A small helical protein binding to a surface of β-strands and loops has to displace water from it. Every polar group it buries needs a new partner, and its side chains must fit well enough to repay the cost of holding still. The surface here belongs to a DUF11 domain-containing protein from Pseudomonadota, and the binder is a 69-residue minibinder.

The target sequence is: MRPITTASLFALLAVFSSVVHSTEDVKIDLQVHLVQMDTNGQEVFKPARQANPGDILQYKVICRNQGDTLARDVMATLPVPAKELVFVKDKSDLQNLQASMDGSVFGDLPLKKISKTPDGRILTVDADPADYRFLRWSVGDIPAKKSATMYARMRVAPGNNLIAGGQQ

The starting binder is: MSAGEKYMRAYDEARDEFLRRYREGESEEELREEFAERMAREIEKFGLTRLFISPEALLLIFPSLFRRR

Predicted structure:
Amino acid sequence: MRPITTASLFALLAVFSSVVHSTEDVKIDLQVHLVQMDTNGQEVFKPARQANPGDILQYKVICRNQGDTLARDVMATLPVPAKELVFVKDKSDLQNLQASMDGSVFGDLPLKKISKTPDGRILTVDADPADYRFLRWSVGDIPAKKSATMYARMRVAPGNNLIAGGQQ
Amino acid sequence: MSAGEKYMRAYDEARDEFLRRYREGESEEELREEFAERMAREIEKFGLTRLFISPEALLLIFPSLFRRR
């Protein structure tokens, strides 16, 4: 094996790594705000330092392409802690959104599930939004040094939530 | 079992352990750090890269669990 061949092998690995690094230059930032209503019926956004059952949280998902090249086919995935939070469609970005109950199978809203009747028949029914465990946006292409933003709203679950020191 | 299902189970286990230890009087700050570190490892292990959610962002998912004075 010649020394030039060895250098060429490292160059091939560097090229391979460059392709991987172009997708790694997309960073996802997450901001969360508590959504409240003032006395005039206007929404006010507060830092989400704590929340009580029934409260609405707004998640702002920011995909930043920090790289020098186009990021292609970017997907943004936001987990939903279903025992604590329930996805709410109202004022969420629904365009290019799919969801999943298991993190493997993603589909359009409303998600469907198979149900079996007591007499053994198989039905397809709408899944409960409380069973949504992942949200995923097809963001598409993000130009170098640009960002894309998606919003999702979630309600704090009432029945199963443990609120340390909180009010009902 | 899929990577998503493995994540969901790890999340549920970590949350339940967090809440149990918090009720037993362990430091919230230490518990949040341990939770974040565990979930970062699970995200990496299951191929859910930092490209989607950073460990620090996961802490923001739980403001409702721990009332701050």

All structures and effects on binding are computed rather than measured, so they may be mistaken. Each mutant is made from the best design so far, the template, and compared with it; substitutions carry forward only when predicted binding improves. The first template is the starting binder, which cannot be placed reliably on the target.

With L19K, L51I and P63N together, predicted binding is essentially unchanged. The binder's Ile51, in a loop, rests against target Thr77, but its Asn63 only grazes target Arg49, and its Lys19 in helix 1 finds no lasting partner. The template stays as it is.

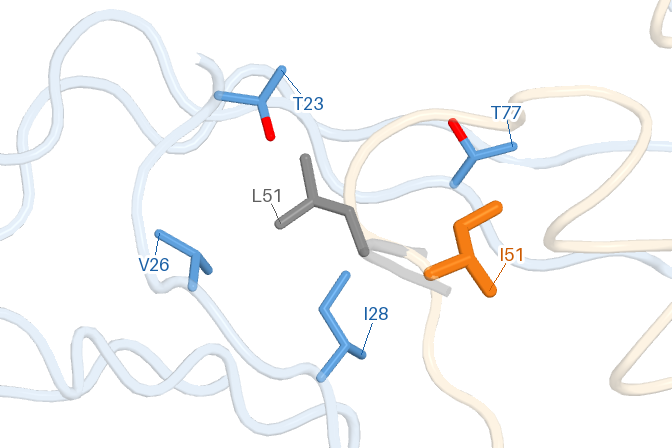
L51I beside target Thr23, Val26, Ile28 and Thr77, with the old side chain gray, the new one orange and the target's residues blue. Dashes in these pictures mark polar contacts in a single prediction; the text goes by what most predictions agree on, which may be fewer bonds.

R50P reduces predicted binding. Proline removes a charge and restricts the backbone of this binder loop, but neither version has a dependable pose, so contacts cannot explain the loss.

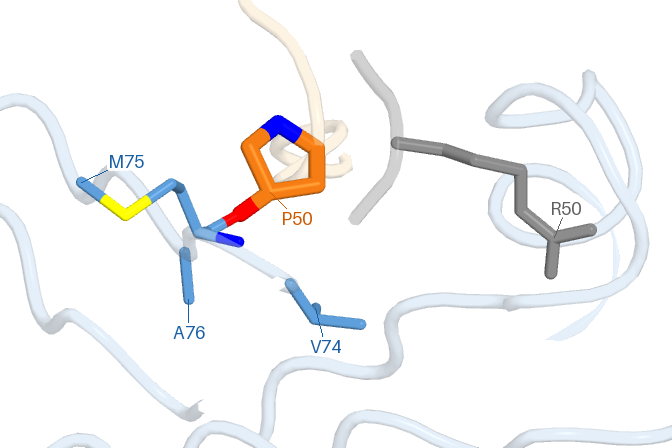
R50P near target Val74, Met75 and Ala76, with the old binder superimposed on the new pose.

I61L improves predicted binding and gives a new template. The binder now has a defined position, with Leu61 of helix 3 nestled among target Leu30, Tyr59, Leu78, Pro79, Pro81 and Leu85. Leucine and isoleucine are isomers, so shape is the likely cause: moving the branch away from the backbone may suit both the helix and this hydrophobic pocket.

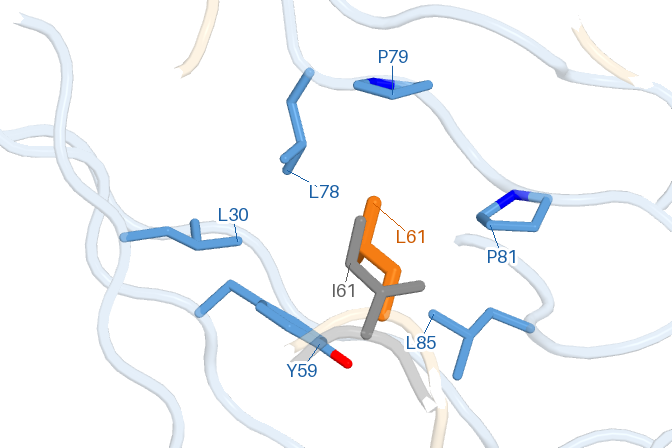
I61L among target Leu30, Tyr59, Leu78, Pro79, Pro81 and Leu85.

Combining M8D with L61P reduces predicted binding, and the pose becomes uncertain again. In the template, Met8 of helix 1 lies against target Phe134 while Leu61 fills the pocket. Proline probably distorts helix 3 as well as vacating that space, although the two substitutions are not separated here.

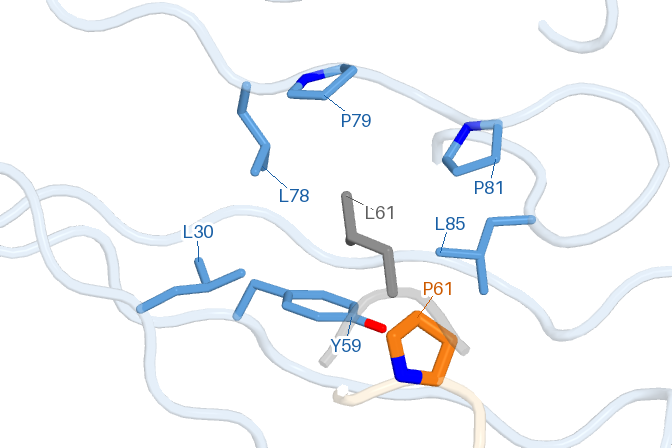
L61P superimposed on the earlier pose, with target Leu30, Tyr59, Leu78, Pro79, Pro81 and Leu85.

For R50A, A57L and F66M, predicted binding is greatly reduced, and no reliable placement survives. The template's Phe66 reaches from a loop to target Val32, Ala48, Gln50, Ala51 and Leu57, its Arg50 meets target Thr23, and its Ala57 in helix 3 just brushes target Leu30. Methionine may replace the flat ring poorly, or leucine may crowd a spot where alanine fits.

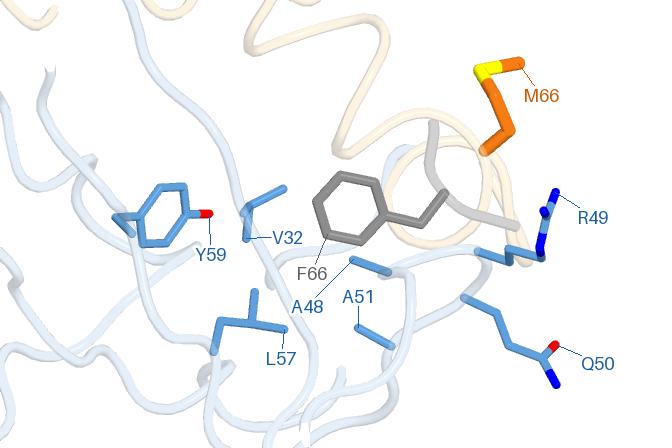
F66M superimposed on the earlier pose, with target Val32, Ala48, Arg49, Gln50, Ala51, Leu57 and Tyr59.

M8D, I43L and T49N together improve predicted binding, and all three enter the template. The binder's Asp8 trades packing against target Phe134 for a salt bridge to Arg133. In helix 2, Leu43 reaches target Pro79, where isoleucine had no stable contact, while binder loop residue 49 remains unengaged.

The whole binder also moves. Its Phe18 gains target Ile163 and its Leu48 gains target Gly103 and Phe106, while its Tyr7 and Tyr11 leave target Pro79 and Pro81, and its Ser54 loses a backbone hydrogen bond to target Ile28. No single substitution can claim the gain.

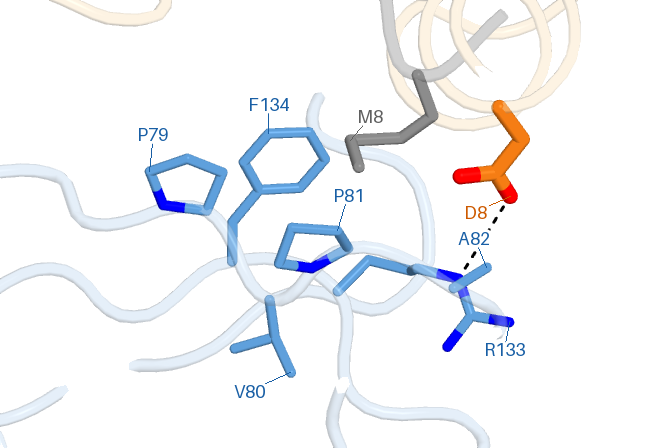
M8D beside target Pro79, Val80, Pro81, Ala82, Arg133 and Phe134.

Introducing L19K and R50I reduces predicted binding. The binder's Ile50 sits more fully against target Met75 than arginine did, but Lys19 keeps only a trace of leucine's contact with target Leu162 and none with Ile163. The pose changes, and binder Ile53, Pro63 and Phe66 lose target Leu30, Val156 and Ala51, respectively. These scattered nonpolar losses seem to outweigh one local gain.

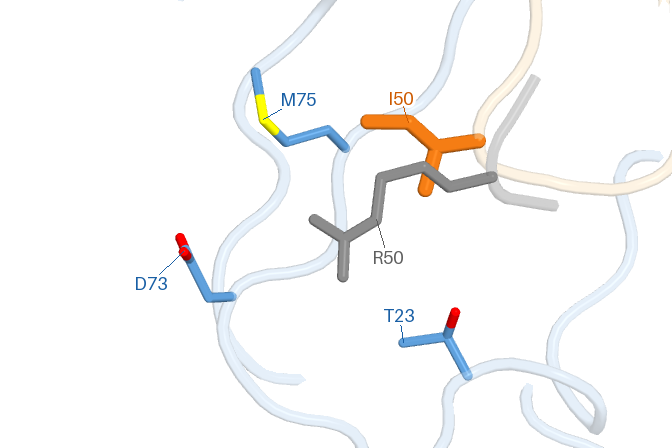
R50I beside target Thr23, Asp73 and Met75.

F62R alone sharply reduces predicted binding and leaves the binder without a clear position. The template's Phe62, just past helix 3, lies against target Pro81 and Glu84. Arginine might look like a partner for that glutamate, but the result suggests that a nonpolar ring against proline is worth more than a possible ion pair.

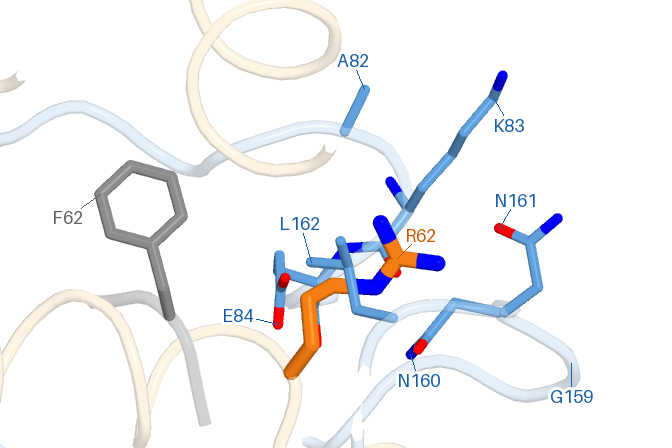
F62R superimposed on the earlier pose, with target Ala82, Lys83, Glu84, Gly159, Asn160, Asn161 and Leu162.

When Y7L accompanies L61K, predicted binding is greatly reduced and the complex cannot be modelled with confidence. The binder gives up the Tyr7 ring that meets target Phe134, and its pocket leucine becomes charged. Burying lysine among nonpolar side chains is costly and is a plausible cause, though Y7L may contribute.

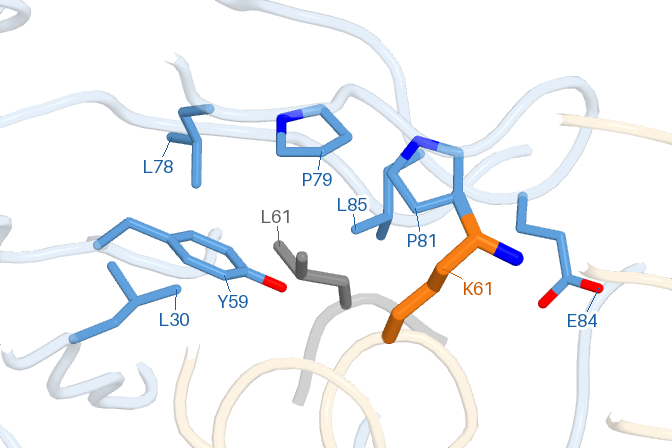
L61K with target Leu30, Tyr59, Leu78, Pro79, Pro81, Glu84 and Leu85.

The pair L19Q and L61G strongly reduces predicted binding, again with no trustworthy pose. Glycine has no side chain for the pocket and tends to loosen a helix, while glutamine makes polar the binder position facing target Leu162 and Ile163. Both losses could matter.

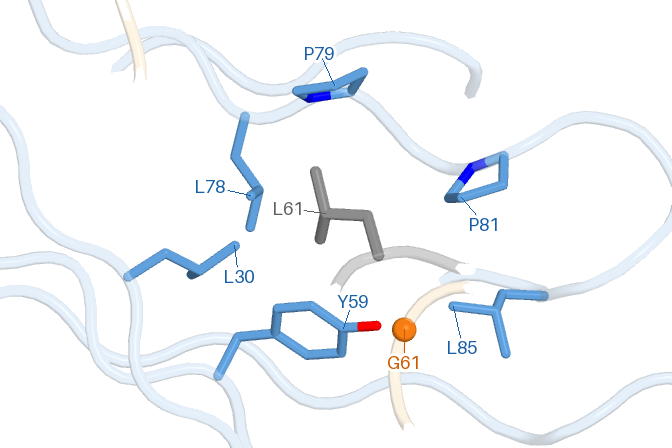
L61G with target Leu30, Tyr59, Leu78, Pro79, Pro81 and Leu85.

With S2N, L61F and R67Q, predicted binding is reduced. The binder's Phe61 still touches target Leu30, Tyr59, Pro79 and Pro81 but misses Leu78 and Leu85, as though the ring cannot seat as leucine does. Near the binder's ends, Asn2 retains target Asp102 and Gln67 exchanges a faint contact with target Arg49 for Ile163. As the binder shifts, its Tyr7 gains target Pro79, but its Phe18 loses target Ile163 and its Leu48 loses target Gly103 and Phe106.

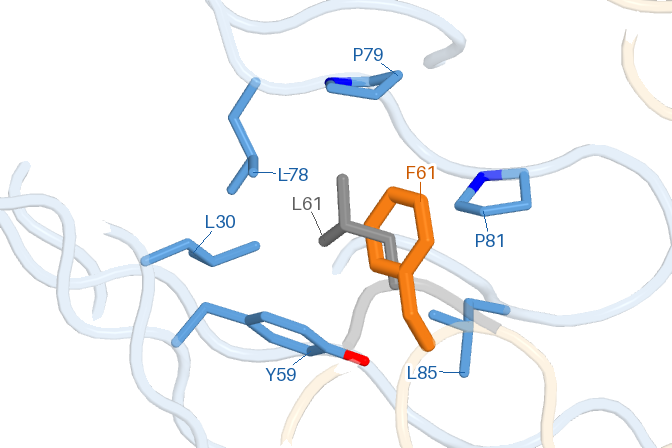
L61F with target Leu30, Tyr59, Leu78, Pro79, Pro81 and Leu85.

A mutant carrying Y22E, L48F and S54A shows reduced predicted binding. In helix 1, Glu22 abandons tyrosine's contact with target Ile163. Binder loop residue 48 moves from target Gly103, Phe106 and Phe134 to Ile28, Leu30, Thr77 and Leu78, and binder Ala54 forms a backbone hydrogen bond with target Leu30. The rearrangement apparently costs more than it returns, pulling binder Leu51 off target Val26 and Ile28, and binder Phe18 off target Ile163.

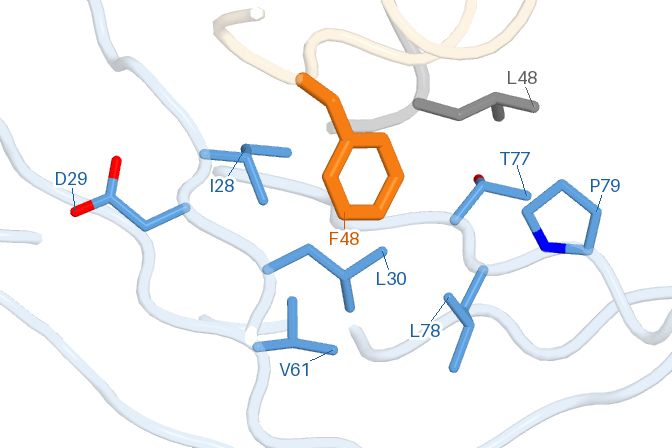
L48F near target Ile28, Leu30, Thr77, Leu78 and Pro79, with the old binder superimposed on the new pose.

L43A by itself greatly reduces predicted binding. Alanine does not reach target Pro79, and the binder slides: its Tyr11 gains target Pro81, but its Phe18 parts from target Ile163 and its Leu48 from target Gly103 and Phe106. Leu43 may therefore brace the whole arrangement, mattering more than its modest contact suggests.

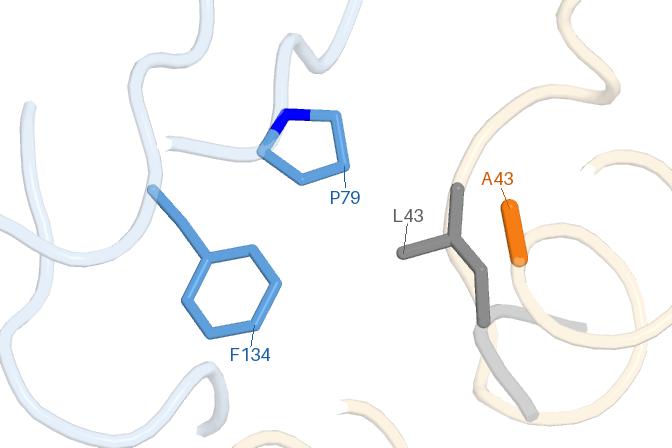
L43A beside target Pro79 and Phe134.

With D8M and F18Y, predicted binding is greatly improved, and this mutant becomes the template. The restored Met8 gives up the salt bridge and lies along target Asp102, Arg133 and Phe134, while Tyr18 in helix 1 keeps the contact with target Ile163. Binder Tyr11 gains target Pro81, and binder Asn49 now touches target Thr77 and hydrogen-bonds to its backbone. In exchange, binder Gly4 loses a backbone hydrogen bond to target Asp102, and binder Leu48 leaves target Gly103 and Phe106.

Broad packing may be worth more here than an ion pair competing with water, in which case Asp8 was only a passenger in the earlier gain. The share due to F18Y remains unknown.

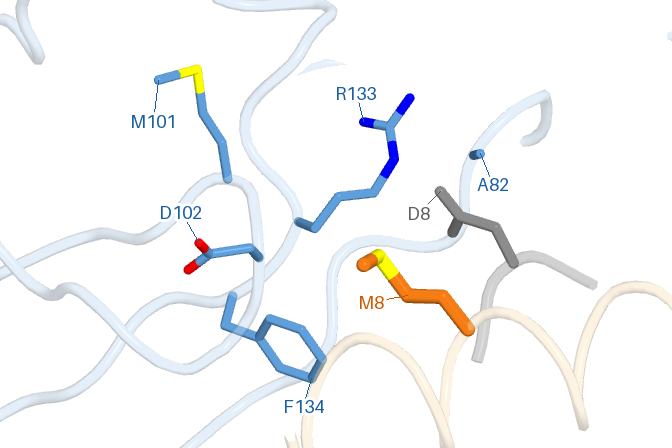
D8M beside target Ala82, Met101, Asp102, Arg133 and Phe134.

R15D, L48Q and P63W together reduce predicted binding severely, leaving the pose unresolved. The template's Arg15 in helix 1 sits near the like charge of target Lys83, so aspartate looks attractive. However, its Pro63 fits against target Leu57, Glu84, Leu85 and Val156, where tryptophan may be too large, and glutamine replaces the leucine facing target Phe134. Any electrostatic benefit is hidden.

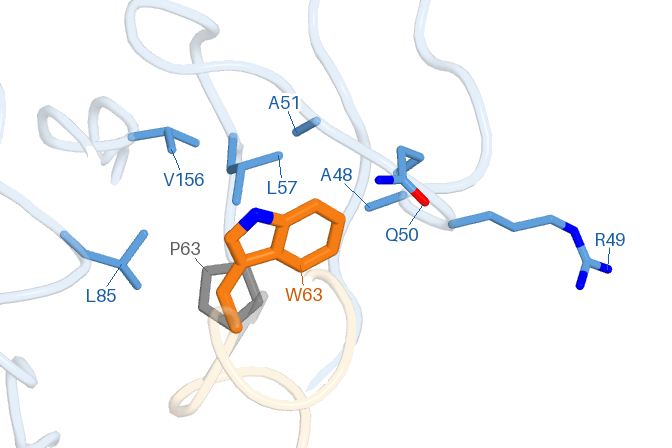
P63W superimposed on the earlier pose, with target Ala48, Arg49, Gln50, Ala51, Leu57, Leu85 and Val156.

For Y7F with Y11Q, predicted binding is reduced. In helix 1, Phe7 still meets target Phe134, but Gln11 keeps only target Pro81, losing tyrosine's packing against Ala82 and its hydrogen bond to that backbone. Binder Leu48 and Asn49 also lose their hydrogen bonds to target Thr77. The contacts point toward position 11 without clearing position 7.

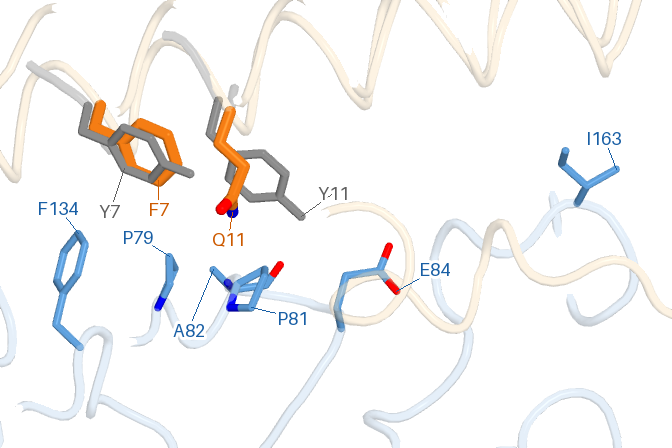
Y11Q and Y7F with target Pro79, Pro81, Ala82, Glu84, Phe134 and Ile163.

L19T and F62L greatly reduce predicted binding. Neither new side chain holds the target, but the template's Leu19 only skims target Gly166, whereas its Phe62 covers target Pro81 and Glu84. Binder Tyr11 also loses target Ala82, and binder Phe52 its backbone hydrogen bond to target Val26. Taken with F62R, this suggests that position 62 needs the ring's shape as well as its hydrophobicity.

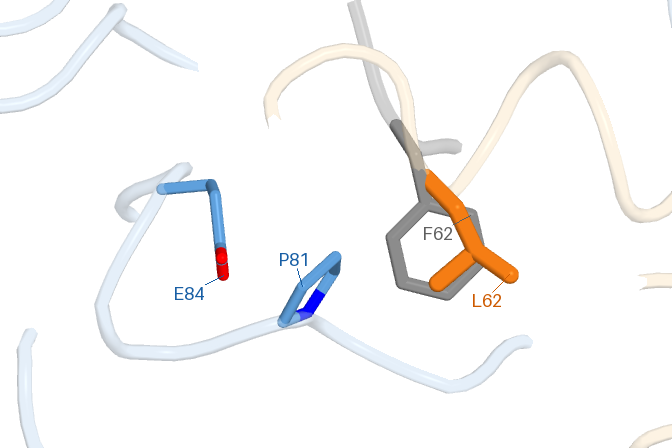
F62L beside target Pro81 and Glu84.

On substituting L19F and L48N, predicted binding is much reduced. Neither new residue finds a stable partner, so binder position 48 loses both target Phe134 and its backbone hydrogen bond to Thr77. In the altered pose, binder Glu5, Arg15 and Leu51 pick up target Asp102, Glu84 and Thr77, respectively, but binder Met8 loses target Asp102 and binder Tyr11 loses target Ala82. Leucine probably helps locate this loop in a way that asparagine, glutamine and phenylalanine do not, although none is tested alone.

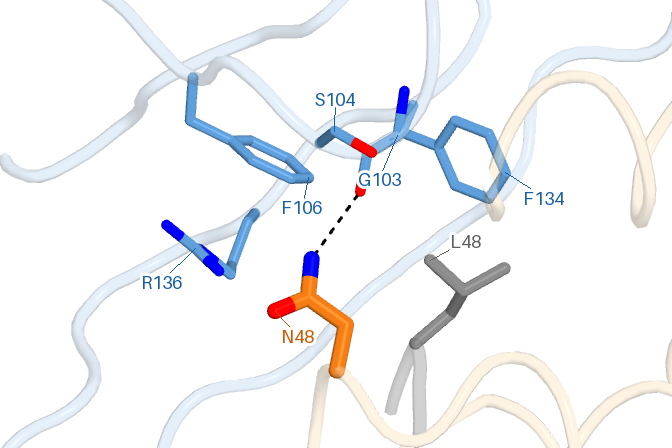
L48N with target Gly103, Ser104, Phe106, Phe134 and Arg136.

Y11F reduces predicted binding. The binder's ring keeps target Pro81 and adds Pro79, but without the hydroxyl the hydrogen bond to the backbone of target Ala82 disappears. Binder Met8 trades target Asp102 for Pro79 and Val80, and binder Asp12 gains target Lys83, while binder Leu43 and Leu48 lose target Pro79 and Thr77, respectively. As Y11Q also hints, one well-placed hydroxyl seems to keep the neighboring contacts aligned.

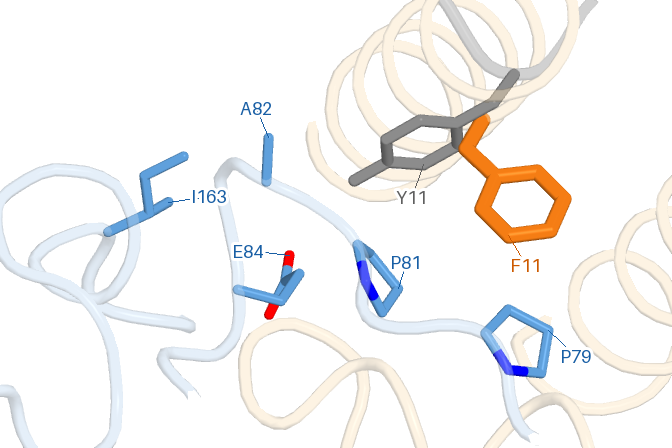
Y11F with target Pro79, Pro81, Ala82, Glu84 and Ile163.

The best design overall is the template produced by D8M and F18Y. It differs from the start by F18Y, I43L, T49N and I61L, with greatly improved predicted binding and a confidently modelled interface.

Its sequence is: MSAGEKYMRAYDEARDEYLRRYREGESEEELREEFAERMARELEKFGLNRLFISPEALLLLFPSLFRRR

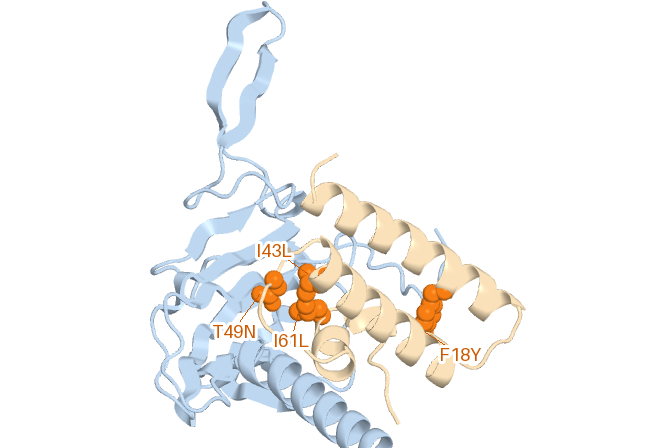
The whole final complex, with the target pale blue, the binder pale orange and side chains that differ from the start as orange spheres.

The predictions favor a binder that surrounds target Pro79 and Pro81 with closely fitted nonpolar side chains. That means leucine at binder position 61 for the pocket lined by target Leu30, Tyr59, Leu78 and Leu85, leucine at 43, phenylalanine at 62, and tyrosine at 11 to add a hydrogen bond to the target backbone. Binder Met8, Tyr18, Leu48 and Pro63 are also favored, though only on the evidence of combined substitutions. In the model, the binder's middle loop completes the interface, with Phe52 pairing backbones with target Val26 and Ile28, Leu51 and Ile53 packing alongside, and Leu48 and Asn49 hydrogen-bonding to target Thr77.

The predictions disfavor isoleucine at binder position 61, along with the mutants that put a charge, proline, glycine or an aromatic ring there. They also argue against shortening Leu43, removing the ring of Phe62 or the hydroxyl of Tyr11, making position 48 polar or bulkier, and giving up fitted packing for a possible salt bridge.